The surface this nanobody covered on a bacterial urease accessory protein centred on a short strand and the loop leading into it. Helices on either side offered a mixture of charged and hydrophobic side chains.

The target sequence was: MGGDNLSATFSPELADLTIYVIDVAEGEKIPRKGGPGITHSDLLVINKIDLAPYVGASLEVMEADTAKMRPVKPYVFTNLKEKVGLETIIDFIIDKGMLRR

The starting nanobody was: QVQLVESGGGLVQAGGSLRLSCAASGSTSRIKTMGWYRQAPGKQRELVAAITSGGSTNYGDFVKGRFTISRGNAKNTVYLQMNSLSVEDTAVYYCAASDLYGEPEPLAYWGQGTQVTVSS

A model of the two together, with the target as the first chain:
């Protein structure tokens, strides 16, 4: 009952990327429970941030928990339905997936 | 669209302290992480410290409690308090800012750098 694991592979000469997506509506505690998607993904996406007040989740708590569980690893808060944070994900994919070896 | 201006570098004796400042200007509303990297001659650039807009901090392993990153009251200003400096801390220190939480480097805006030189 964690998040979704999304992997992108472009070619043998390009880096593989793991983008892990979790949904705020599934609960505030997902980041602190850990797991490989939380701790080892190349990018963590915390999506549906507009639902936080409806489920009683604190984005501030989720950010602090995420920082502890994945130190020095990037994450972003999004509402992908409304394209909030989408540009940042696209830029990350371009920067990491297509130009890095 | 984001400009970063560092200040506070200079020459200091081993065991001494310096405080670096960085101010971000321009289109700063999307910045989620600011931090400091350093690069000594012949070495790769390495993370010194980062702080998120929510206040979470990360430090490079070499810091060992000697440095503290903080945010100022001014919008998008960060400081690096550097104590117990040694010759190994001699490097150019760069401010970085990013729209990503956690690690600024993938999408970082960079300052021009400020030299820190520690004499023995």
């Amino acid at each position: 009952m964690g998040g979704d694991n999304l992997s992108a592979t472009f070619s043998p000469e390009l880096a593989d990327l793991t983008i892990y997506v979790i949904d705020v509506a599934e609960g505030e505690k997902i980041p602190r429970k850990g797991g490989p998607g939380i701790t080892h993904s190349d990018l963590l996406v915390i999506n549906k941030i507009d639902l936080a007040p409806y489920v009683g989740a604190s984005l501030e708590v989720m950010e602090a928990d995420t920082a502890k569980m994945r130190p020095v690893k990037p994450y972003v808060f999004t509402n992908l339905k409304e394209k909030v944070g989408l540009e940042t994900i696209i830029d990350f994919i371009i920067d990491k997936g297509m130009l890095r070896r | 669209q984001v400009q970063l201006v560092e200040s506070g570098g200079g020459l200091v004796q081993a065991g001494g302290s310096l405080r670096l400042s960085c101010a971000a200007s321009g289109s700063t509303s999307r910045i989620k992480t600011m931090g400091w990297y350093r690069q000594a001659p012949g070495k790769q650039r390495e993370l010194v410290a980062a702080i998120t807009s929510g206040g979470s901090t990360n430090y490079g392993d070499f810091v060992k409690g000697r440095f503290t990153i903080s945010r100022g009251n001014a919008k998008n200003t960060v400081y690096l308090q550097m104590n117990s400096l040694s010759v190994e801390d001699t490097a150019v220190y760069y401010c970085a800012a990013s729209d990503l939480y956690g690690e600024p480097e993938p999408l970082a805006y960079w300052g021009q750098g400020t030299q820190v030189t520690v004499s023995s």

Numbering ran sequentially along each chain, not by an antibody scheme. All structures and binding effects were computed, so experiments might tell a different story. Each variant was built on, and compared with, the best design so far, which I'll call the reference.

We began in the binder's CDR3 with L107G, where leucine lay against target Asp91, Phe92 and Asp95. In this variant, the predicted hold on the target was weaker. Glycine only grazed Asp95, probably leaving that helix uncovered.

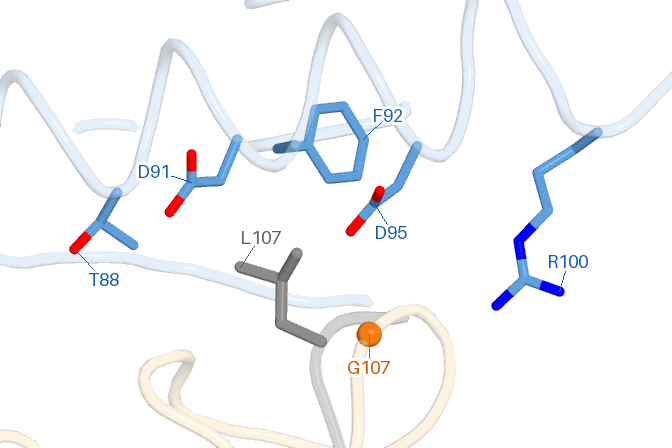
L107G beside target Asp91, Phe92 and Asp95, with the old side chain gray, the new orange and target residues blue. Throughout, dashed lines are the polar contacts of just the one model drawn; the discussion ignores those that don't recur across predictions.

L107I offered the same three target residues an isomer of leucine. It was flagged as probably looser than the reference. The model could not place it reliably, so the contacts gave no explanation.

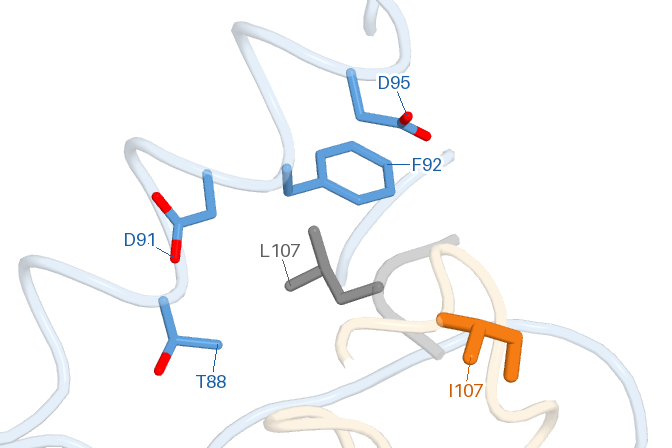
L107I near target Asp91, Phe92 and Asp95.

In CDR2, T52Y replaced a threonine that hydrogen-bonded to target Glu63. The computed effect was a far looser hold. No dependable pose emerged; perhaps the ring was too bulky for the site.

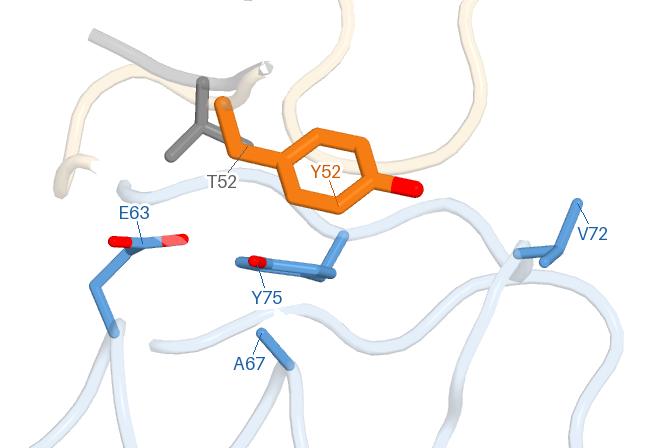
T52Y laid onto the earlier pose, near target Glu63, Ala67 and Tyr75.

Binder Ser56 also hydrogen-bonded to target Glu63, and the next replacement was S56N. According to the structural model, it increased binding. Asparagine kept the bond and reached target Ala64 and Ala67, apparently adding packing at no polar cost. This became the reference.

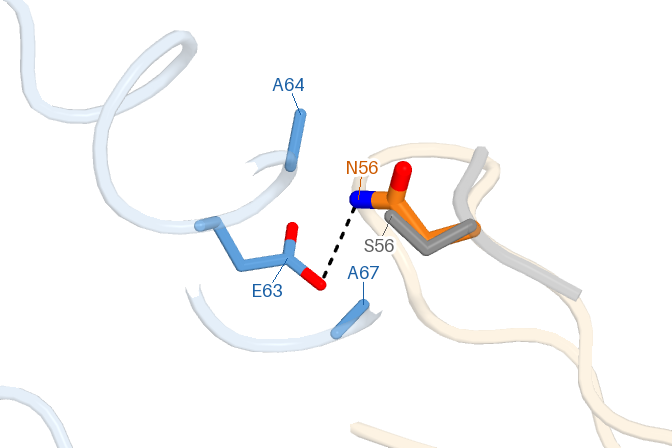
S56N with target Glu63, Ala64 and Ala67.

R30K, in CDR1, replaced an arginine that formed salt bridges with target Glu87 and Asp91 and a hydrogen bond with Thr88. Predicted affinity was roughly retained. Lysine kept only the Glu87 bridge, suggesting that a positive charge there sufficed. The reference kept its arginine.

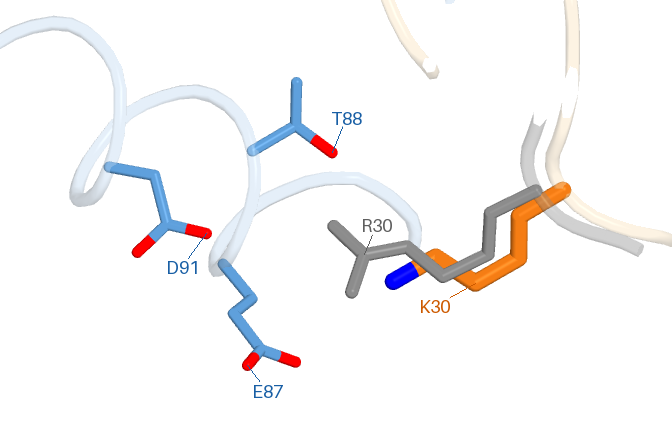
R30K facing target Glu87, Thr88 and Asp91.

G102S added a side chain where a CDR3 glycine brushed target Lys73 and Tyr75. This seemed to hurt modelled binding badly. The pose was uncertain, but the loop may have needed glycine's small size or backbone freedom.

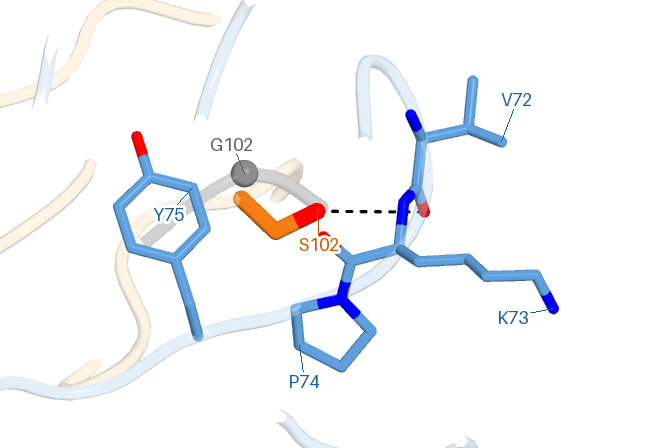
G102S alongside target Val72 through Tyr75.

N56Y replaced the asparagine that bonded to target Glu63 and touched Ala64 and Ala67. In this variant, the computed hold was far weaker. Tyrosine rested against all three but lost the hydrogen bond, so packing alone apparently could not satisfy this site.

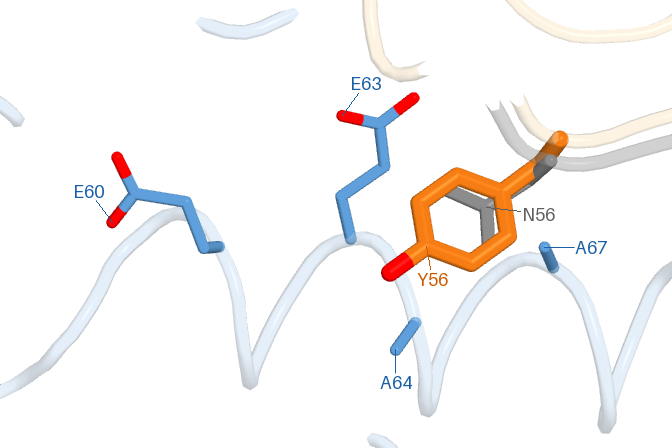
N56Y near target Glu63, Ala64 and Ala67.

Binder Tyr101 lay against target Glu63, Tyr75 and Phe77, and its backbone hydrogen-bonded to that of Tyr75. Its replacement, Y101N, was flagged as probably far looser than the reference. Asparagine kept only the Tyr75 contacts, while binder Asn56 lost target Glu63 and Ala64. The ring may have both covered the strand and steadied the neighbouring CDR2 contacts.

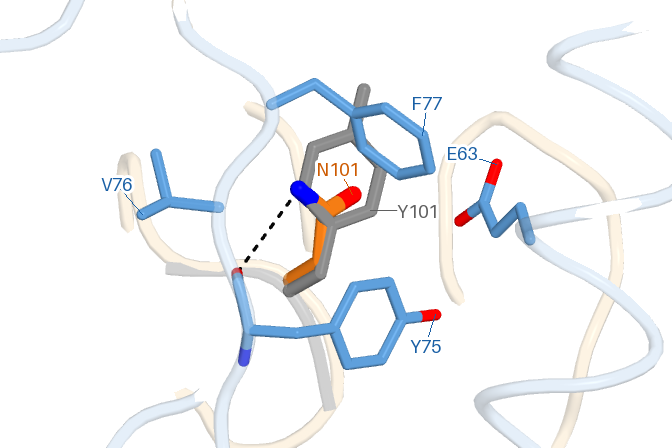
Y101N with target Glu63, Tyr75 and Phe77.

The next variant combined T52Y and Y101I, altering the threonine bonded to target Glu63 and the tyrosine on the target strand. The predicted effect was a much looser hold. Neither new residue could be located with confidence. T52Y had been damaging alone, so isoleucine's share remained unknown.

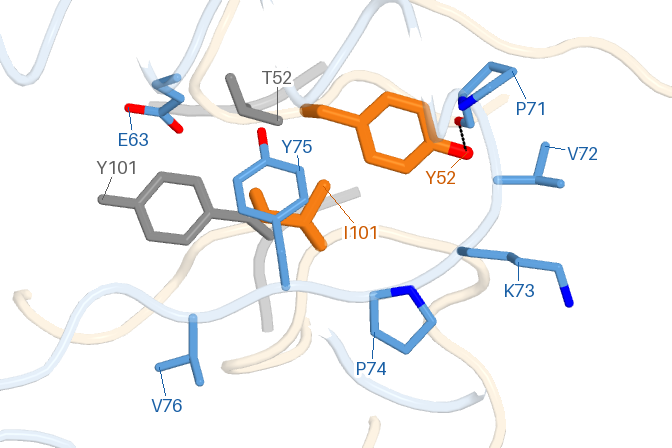
T52Y and Y101I near target Glu63 and Pro71 through Val76.

P106A replaced a CDR3 proline resting on target Phe92. According to the model, binding increased. Alanine itself merely skimmed target Lys96, but binder Leu100 now reached Phe92. Removing the rigid proline may have let the loop settle more favourably. P106A joined S56N in the reference.

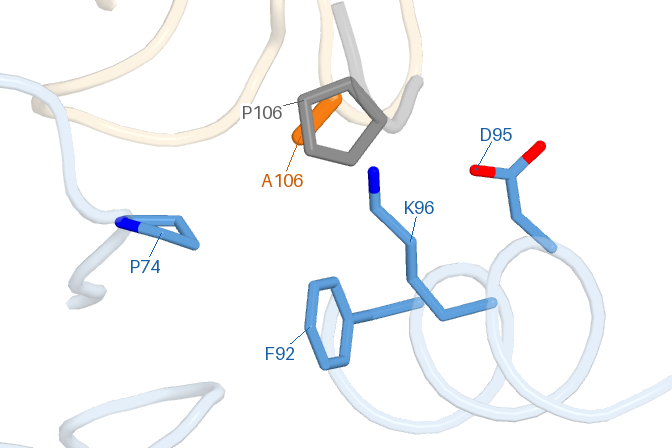
P106A beside target Phe92 and Lys96.

Y101P and L107Y came together, changing the tyrosine on the target strand and the leucine against target Asp91, Phe92 and Asp95. Predicted affinity was greatly diminished, and no reliable pose was found. Proline lacks a backbone hydrogen-bond donor, and tyrosine might have crowded the helix, but their effects could not be separated.

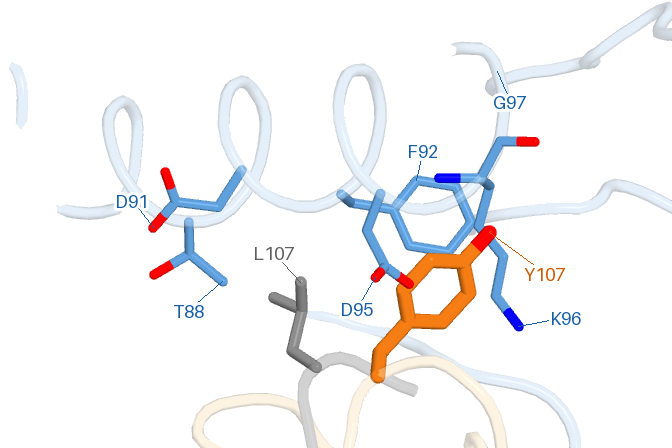
L107Y laid onto the earlier pose, near target Asp91, Phe92 and Asp95.

T52Y was then paired with Y101G, again changing two binder residues that met target Glu63. The pair seemed to hurt computed binding severely. Glycine kept the backbone bond to target Tyr75, but the new tyrosine found no stable partner and the binder shifted. Its Ser53 gained a bond to Glu63, while its Asn56 lost Glu63 and Ala64 and its Leu47 left target Val72. The backbone bond was apparently too little to preserve the arrangement.

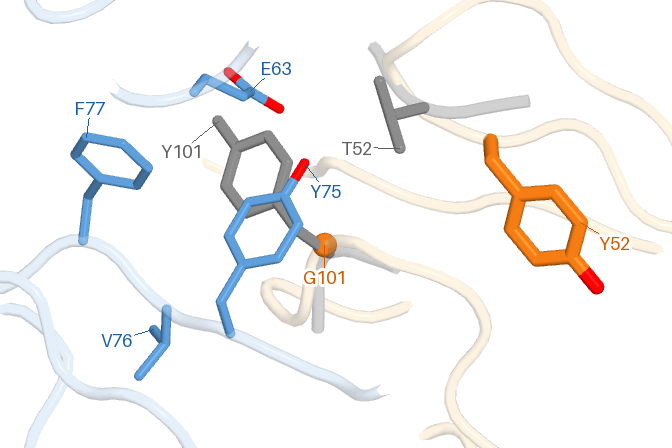
T52Y and Y101G with target Glu63, Tyr75 and Phe77.

E103A and P104V changed neighbours in CDR3. The glutamate had lain along target Val72, Lys73 and Pro74, while the proline had no lasting contact. In this variant, the predicted hold was stronger. Valine took over Lys73 and Pro74, and alanine lightly touched target Pro71 and Val72. Binder Arg30 gained a bridge to target Asp91 and binder Ala106 met target Phe92, although binder Leu47 and Asn58 lost Val72. Valine plausibly suited the proline ring and lysine's hydrocarbon stem, but neither replacement was tested alone. Both entered the reference.

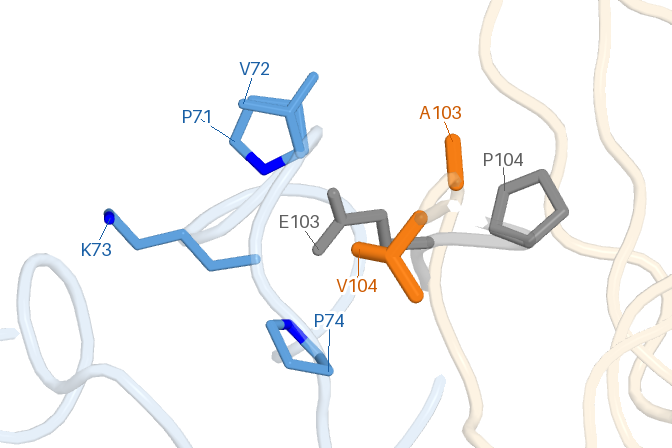
E103A and P104V along target Pro71 through Pro74.

G54S replaced a CDR2 glycine in faint contact with target Glu63. It was flagged as probably much looser than the reference. Serine gained a hydrogen bond to Glu63, while binder Asn58 lost its packing against target Pro71. That hardly explained so large a drop; perhaps the turn depended on glycine.

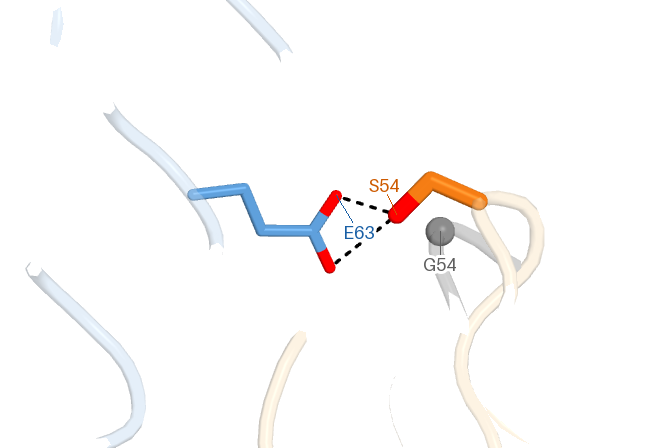
G54S beside target Glu63.

N58D and A106S replaced an asparagine that touched target Pro71 and bonded to its backbone, and the alanine on target Phe92. The modelled effect was a looser hold. Aspartate bonded to the backbone of target Val72 instead, while serine kept Phe92 and added a bond to target Lys96. Losing Pro71, or stripping water from more polar groups, may have outweighed that gain, though neither replacement could be singled out.

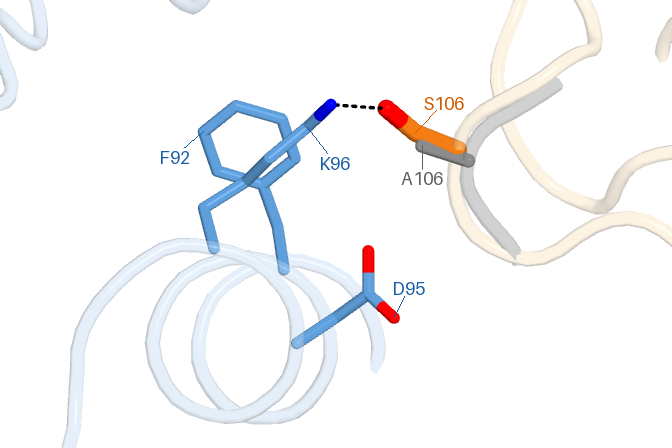
A106S with target Phe92, Asp95 and Lys96.

Y101H put a smaller ring where tyrosine met target Glu63, Tyr75 and Phe77. According to the model, it decreased binding sharply. Like asparagine, histidine kept only the backbone bond and packing with Tyr75, suggesting that tyrosine's reach to the other two mattered.

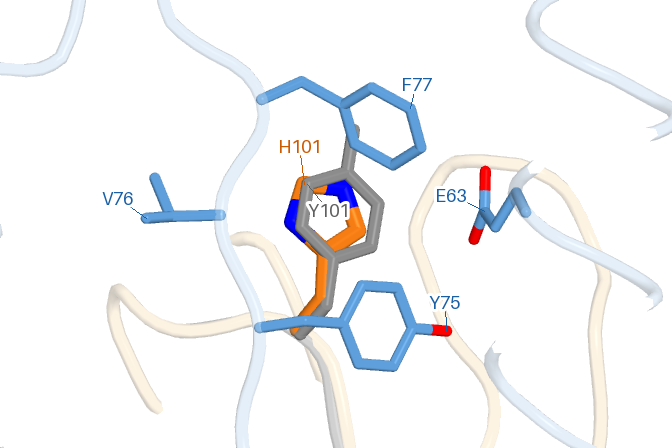
Y101H near target Glu63, Tyr75 and Phe77.

N56H and N58V replaced the binder asparagines bonded to target Glu63 and the Pro71 backbone, respectively. Predicted affinity was diminished. Histidine touched only target Ala67, and valine lay against Pro71. Binder Ala103 gained a backbone bond with Pro71 and binder Val104 reached target Val72, but these gains apparently did not repay the pair's lost hydrogen bonds.

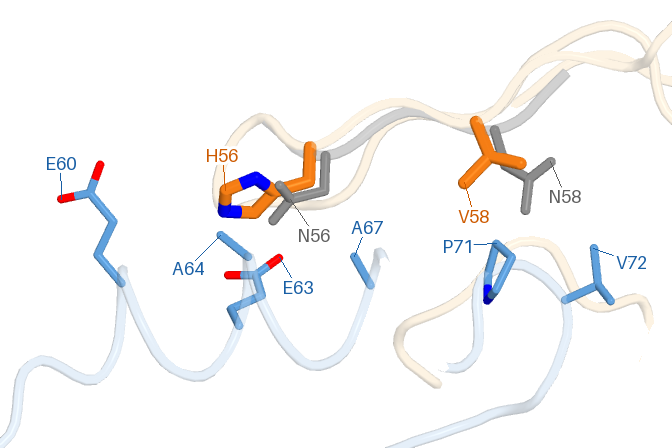
N56H and N58V with target Glu63, Ala67 and Pro71.

V104D introduced a charge where valine rested against target Lys73 and Pro74. It seemed to hurt predicted binding greatly. Aspartate kept Pro74 and formed a salt bridge with target Lys96, but lost Lys73. Partly burying a carboxylate probably cost more than the bridge returned.

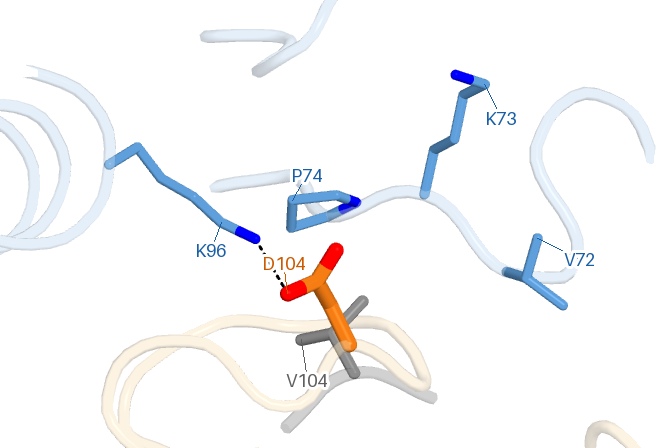
V104D among target Lys73, Pro74 and Lys96.

The best design therefore carried S56N, E103A, P104V and P106A. It was predicted to bind far better than the starting nanobody, with a confidently modelled interface.

Its sequence was: QVQLVESGGGLVQAGGSLRLSCAASGSTSRIKTMGWYRQAPGKQRELVAAITSGGNTNYGDFVKGRFTISRGNAKNTVYLQMNSLSVEDTAVYYCAASDLYGAVEALAYWGQGTQVTVSS

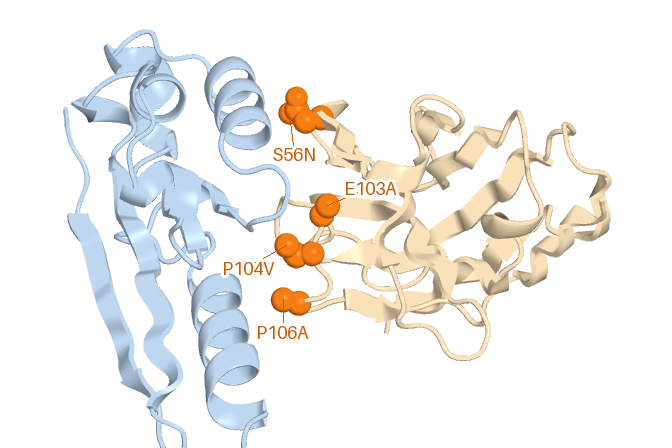
The final complex, with the target pale blue, the binder pale orange and side chains that differ from the start as orange spheres.

So what did this target want? In the binder's CDR3, the predictions favoured tyrosine at 101, spanning target Glu63, Tyr75 and Phe77, and leucine at 107 against the Phe92 helix. They favoured alanine over proline at 106, and the nonpolar pair Ala103 and Val104 along the target loop. Binder Leu100 added hydrophobic contact, though it was never varied.

In CDR2, they favoured compact, neutral hydrogen-bonding residues: Thr52 and Asn56 for target Glu63 and, less certainly, Asn58 for the backbone of target Pro71. At binder position 30, either arginine or lysine served opposite target Glu87.

They argued against tyrosine at binder positions 52 and 56, smaller residues at 101, aspartate at 104, and serine in place of the glycines at 54 and 102. A new hydrogen bond or salt bridge was no guarantee of tighter predicted binding when existing packing was lost along the way.